Engineer: This site mixes greasy side chains with exposed backbone and charges of both signs, so a binder has to cover the first without stranding the rest. The target is a BMC domain-containing protein from Lutispora.

Its sequence is: MAGGALGLIEVVGLTTALAALDAACKNADVRLVGCEKVIGVDKAISITIEIAGQVAAVQSSVEAGEIAAKKVGKVIAVHVIPRPHEELEQIFMKFEEKYNQILLDNKIEEEK

The starting minibinder, three helices in 71 residues, is: SLEEFLEELAEAAESIAKDLEESGGNKKLIEALQALAEIFKEAKENGPDDEEVDELLEDFFAIAELIMKAS

Folding the sequences together gives this model.
Amino acid sequence: MAGGALGLIEVVGLTTALAALDAACKNADVRLVGCEKVIGVDKAISITIEIAGQVAAVQSSVEAGEIAAKKVGKVIAVHVIPRPHEELEQIFMKFEEKYNQILLDNKIEEEK
Amino acid sequence: SLEEFLEELAEAAESIAKDLEESGGNKKLIEALQALAEIFKEAKENGPDDEEVDELLEDFFAIAELIMKAS
């Protein structure tokens, strides 16, 4: 019944993005569900971290990520976008497959 | 530049892998980061396309999140 949210934290640079993710994922029960980069006109690289979870968790984690990222570098934008449960399930499944491929390539198969 | 970004990613992956190894961390995550660092270096030398870098970046952050949540 309760829906969730997608949180976006757009920052400048890799170190800033790592700081945002670290604070966000430790703040509440949220999961990384994607990231993108954009090379700007001045060749600066922005990175958007995408997290998902329950609305309150995402709101809290985006705030924590933004605060941490601002201590390291520049934050371009943050967004919290409510999403229906079904949409989030598809997003979670798609990103879980990427994670499972990483672990599978590193020999989890041998244990089965 | 994309090449400079890939070098930064490779250095970050290697640094995180080294820290994890020194703390006795998960060997599978260490190996994944070391492999990804080599992939970043190879991509840098071969002139990467934008989509390939986006996929590798997602791999990097997925591993980073696992490490962050385990600590």

Analyst: All structures and binding outcomes here are computed, not measured. Each step is compared with the template, meaning the best design so far.

Engineer: Is predicted binding enhanced by the binder substitutions E31R and L66I?

Analyst: No, essentially unaltered. On helix 2, the new arginine trades a glancing contact with target N106 for a salt bridge to target E110. On helix 3, I66 rests on target Y99 as the leucine does. The template stays.

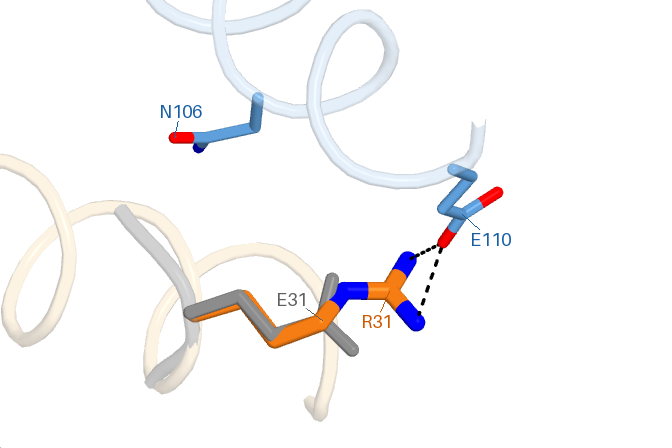
E31R beside target N106 and E110, with the old side chain gray, the new one orange and target residues blue. Only one of the repeated predictions is pictured each time, with dashes for its possible hydrogen bonds; the discussion ignores those that don't recur across predictions.

Engineer: Will D59R with L66I let the binder engage the target more strongly?

Analyst: Yes, more strongly, by prediction. Position 59 on helix 3 gives up its salt bridge to target K98 and lies against target Y99 as well as I102, while I66 shifts to target L103. Arginine's long stem may suit that nonpolar surface, though neither substitution is tested alone. Both enter the template.

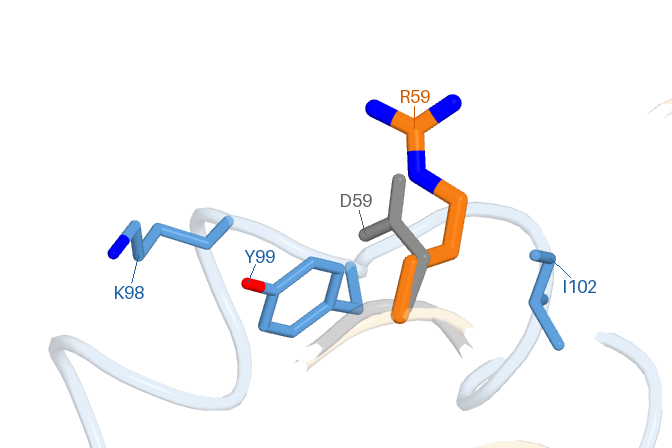
D59R with target K98, Y99 and I102.

Engineer: Is the L57R, E65A variant predicted to bind more strongly?

Analyst: No, it appears to bind far more weakly, with no reliable placement. In the template's helix 3, L57 covers target C35 and K37, and E65 hydrogen-bonds to the backbone of target L32. Arginine may be repelled by that lysine, and alanine cannot supply the side-chain bond.

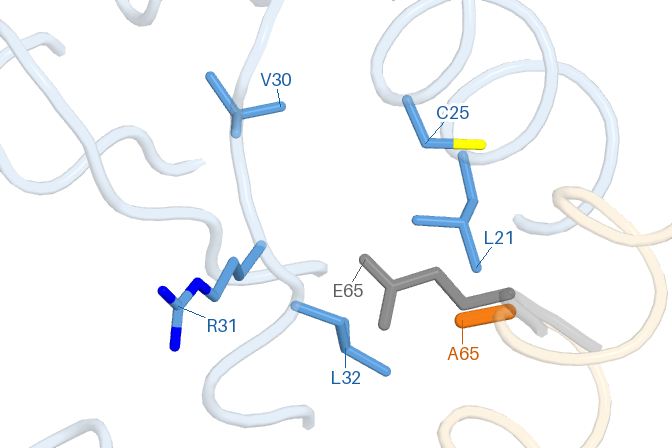
E65A, laid onto the template's pose, with target L21, C25, V30, R31 and L32.

Engineer: Should I expect L2N with E65A to leave binding intact, or change it?

Analyst: Expect a change for the worse. On helix 1, L2 sits against target K37 and I39, whereas asparagine only hydrogen-bonds to the lysine. A65 still touches target L32 but loses the backbone bond and the contacts with target C25 and R31. Binder D54 also loses its salt bridge to target K37. Either substitution could be responsible.

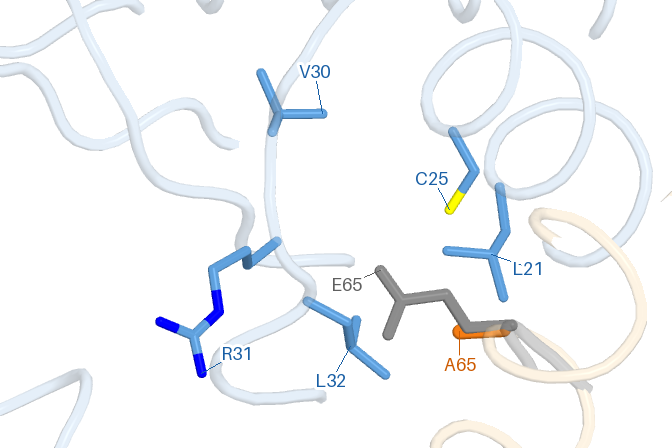
E65A with target C25, R31 and L32.

Engineer: Do A32I and E55Q enhance predicted binding?

Analyst: No, it is essentially unaltered. Position 32 on helix 2 goes from grazing target I102 to grazing N106, and position 55 on helix 3 skims target Y99 either way. Both seem peripheral in this template, and neither change is kept.

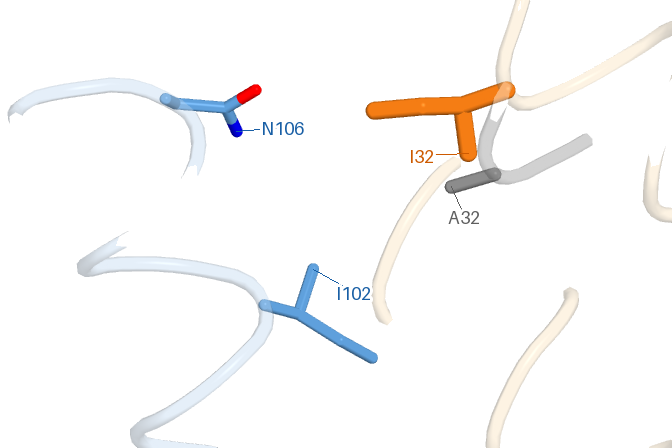
A32I with target I102 and N106.

Engineer: Will R59S, A64D and K69I together strengthen engagement?

Analyst: No, predicted binding is far weaker, and no dependable pose emerges. All three lie on helix 3. Serine lacks R59's reach toward target Y99 and I102, aspartate brings charge near target L18, and isoleucine replaces a lysine bonded to the backbone of target V30. Any of these might hurt.

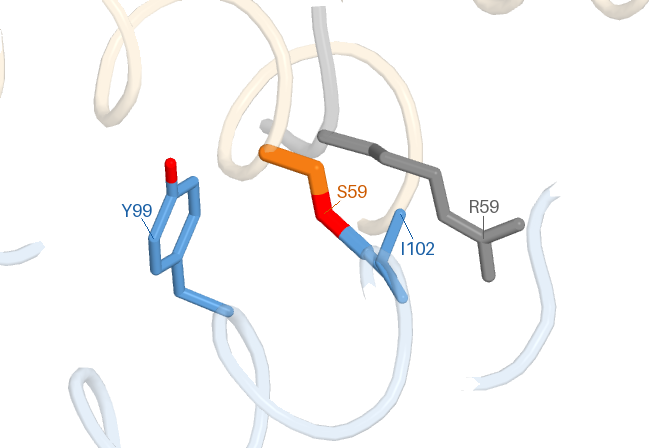
R59S with target Y99 and I102.

Engineer: Is the A62Y variant predicted to bind more strongly?

Analyst: No, it appears comparable. This helix 3 alanine already meets target F95 and Y99. Tyrosine keeps both and adds a hydrogen bond to target E96, which perhaps only repays the cost of displacing water. Alanine stays.

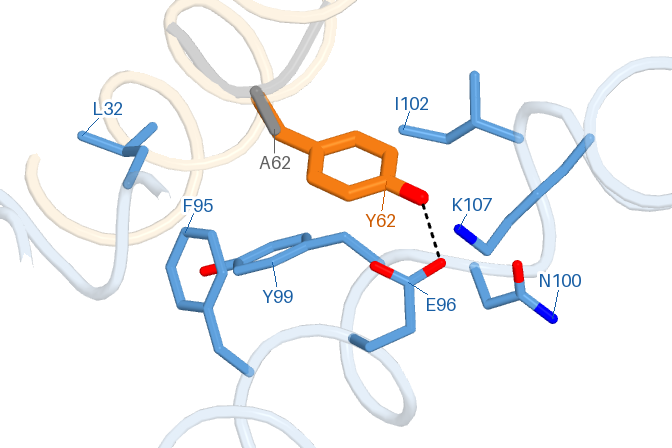
A62Y among target F95, E96, Y99 and their neighbours.

Engineer: Should I expect L29H, I63L and K69W to change binding?

Analyst: Yes, the prediction is much worse. H29 on helix 2 gains contact with target I108, but on helix 3, L63 eases off target I102. W69 only brushes the area where lysine lies on target C25 and bonds to the V30 backbone. That lost bond may matter, though the effects are not separated.

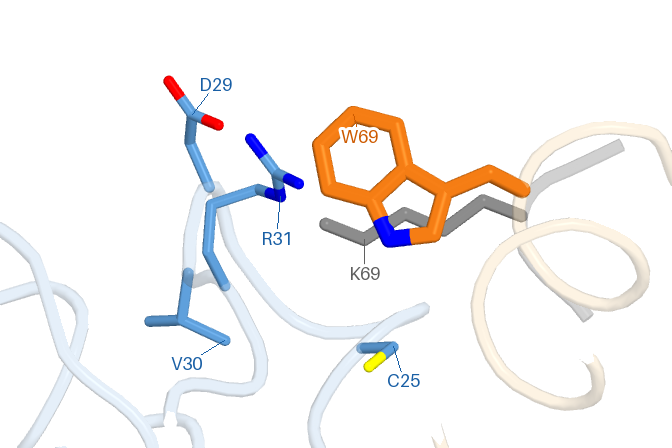
K69W with target C25, D29, V30 and R31.

Engineer: Is predicted binding enhanced by D54Y?

Analyst: No, diminished. D54 on helix 3 holds target K37 through both a salt bridge and a backbone hydrogen bond. Tyrosine gives these up to lean on target E36, apparently a poor exchange.

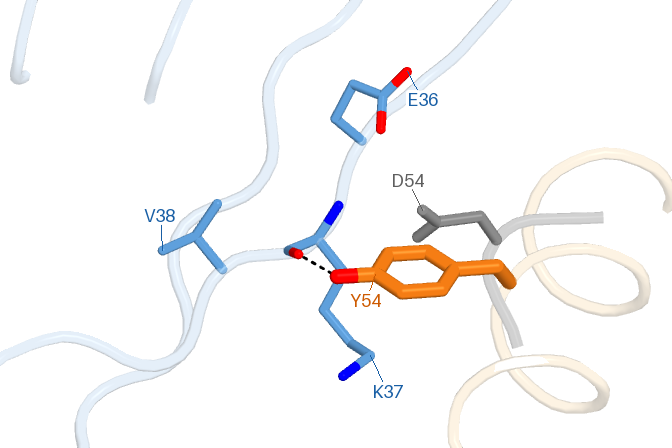
D54Y with target E36, K37 and V38.

Engineer: Will E58H with R59W let the binder engage more strongly?

Analyst: No, less strongly, as modelled. On helix 3, histidine retains E58's bond to the backbone of target C35 but loses the salt bridge to target K98 and the contacts with F95 and Y99. W59 keeps target I102 and trades Y99 for I108. Leaving that aromatic patch may be the cost.

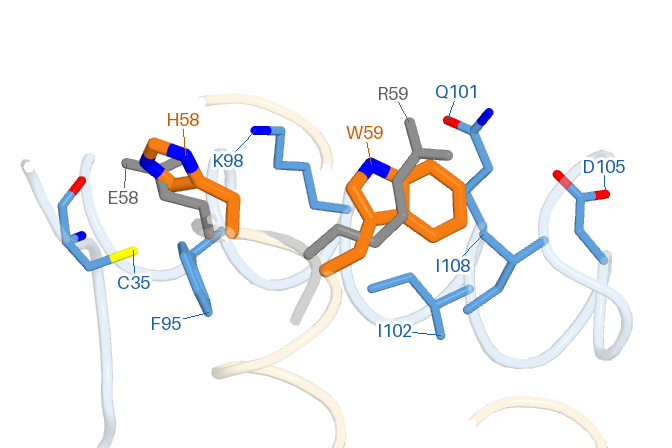
E58H and R59W with target C35, F95, K98, I102 and I108.

Engineer: Is the D54Y, E65M variant predicted to bind more strongly?

Analyst: No, it appears far weaker and cannot be placed with confidence. D54Y alone does less harm, so E65M seems to add damage. Methionine offers bulk, but not glutamate's hydrogen bond to the backbone of target L32.

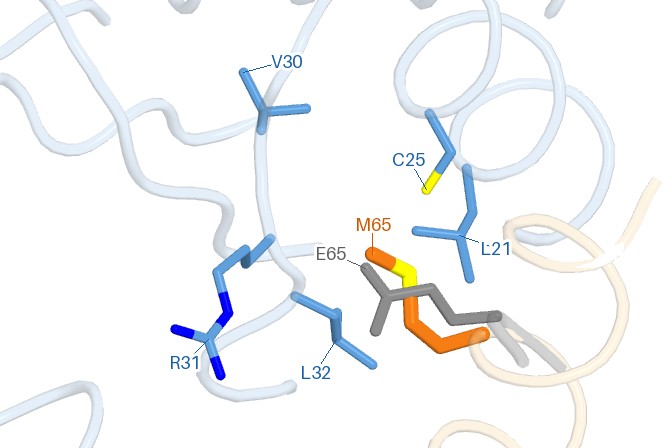
E65M with target L21, C25, V30, R31 and L32.

Engineer: Should I expect E58R to leave binding intact, or change it?

Analyst: Expect a change for the better. Arginine preserves the hydrogen bonds to target Y99 and the C35 backbone, still lies against target F95, and pairs with target E36 instead of K98. Binder E55 now takes up K98 and also bonds to Y99. The reversal seems to give both target charges a partner, and it joins the template.

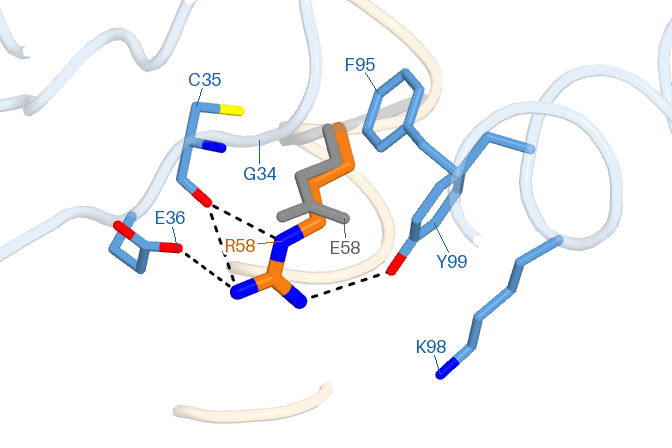
E58R with target C35, E36, F95, K98 and Y99.

Engineer: Does L57M enhance predicted binding?

Analyst: No, it is essentially unaltered. Methionine covers target C35 and K37 like leucine and adds E36, but binder D54 loses its backbone bond and sits near that same acidic residue. Gains and losses may cancel, and leucine stays.

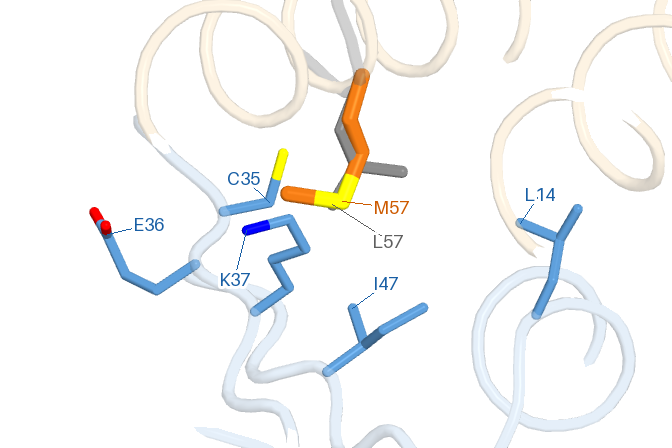
L57M with target C35, E36 and K37.

Engineer: Will E8R with E55I make the binder engage more strongly?

Analyst: No, far less strongly in the prediction, which finds no trustworthy pose. In the template, E8 on helix 1 touches target L14, and E55 bonds to target K98 and Y99. Isoleucine can form neither bond, a plausible cause, though E8R may contribute.

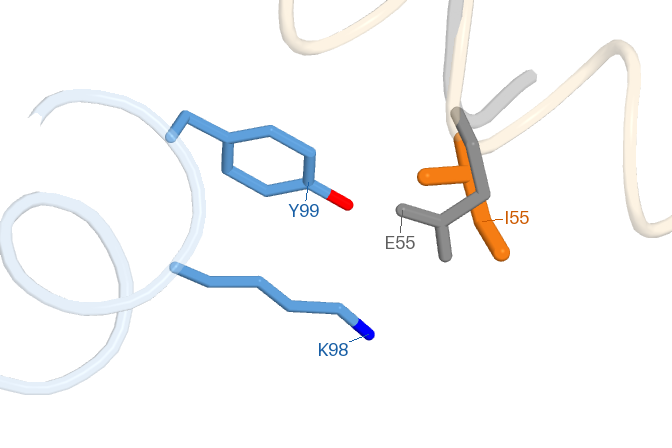
E55I, laid onto the template's pose, with target K98 and Y99.

Engineer: Is the L36M, K41R, P48A variant predicted to bind more strongly?

Analyst: Yes, it appears to. Positions 36 and 41 are on helix 2 and 48 is in a loop. None touches the target consistently before or after, so contacts do not explain the gain. All three enter the template.

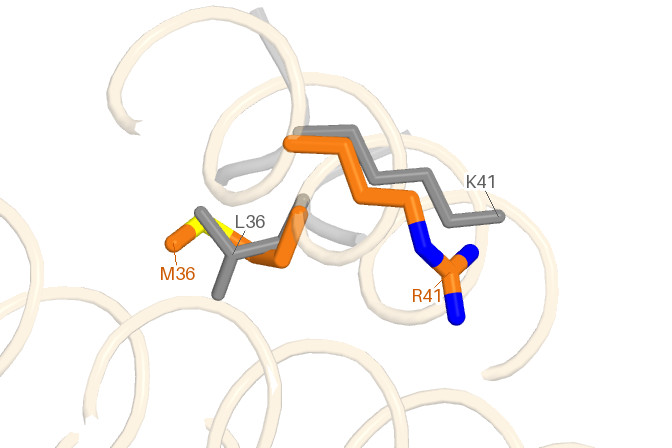
L36M and K41R, with no target residue close enough to draw.

Engineer: Should I expect F5Y with N26E to leave binding intact?

Analyst: No, expect it to worsen. On helix 1, tyrosine keeps phenylalanine's contacts with target K37, I45 and I47, but brings a hydroxyl to a largely nonpolar spot. In the loop, N26 makes a backbone-to-backbone bond with target K112, which disappears with glutamate. Either change could account for the loss.

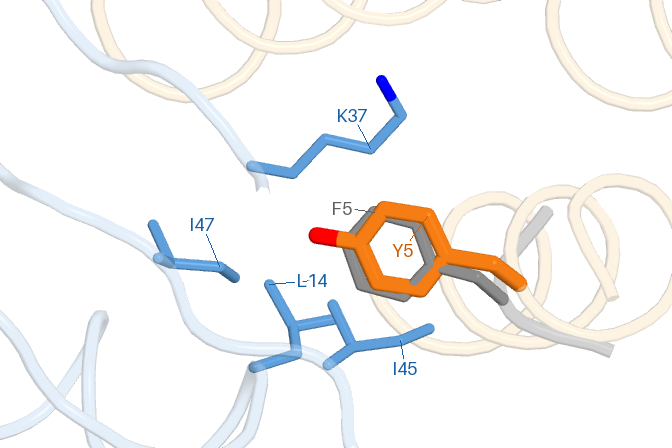
F5Y with target L14, K37, I45 and I47.

Engineer: Which design comes out best overall?

Analyst: The one carrying L36M, K41R, P48A, E58R, D59R and L66I. Its interface is confidently modelled, and its predicted binding is far better than the starting design's.

Its sequence is: SLEEFLEELAEAAESIAKDLEESGGNKKLIEALQAMAEIFREAKENGADDEEVDELLRRFFAIAEIIMKAS

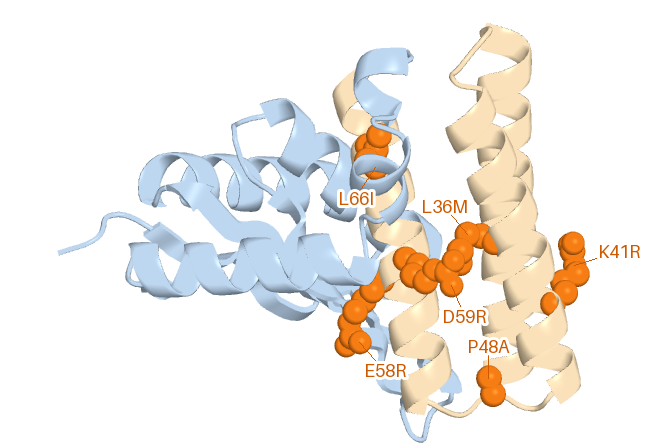
The final complex, target pale blue and binder pale orange, with side chains that differ from the start as orange spheres.

Engineer: So what does this target want from a binder?

Analyst: The predictions favor an interface carried by helix 3. Binder F61 and M68, never varied here, cover the nonpolar patch around target L18 and L21, while L2 and F5 on helix 1 cover target I39, I45 and I47. Binder position 57 accepts leucine or methionine, and 62 accepts alanine or tyrosine.

Around that core, they favor binder D54 and E55 facing target K37 and K98, and arginines at 58 and 59 along target Y99, with R58 also pairing with target E36. Binder D54, R58, E65 and K69 all hydrogen-bond to target backbone. They argue against nonpolar or aromatic replacements at 54, 55, 65 and 69, although only D54Y shows that on its own.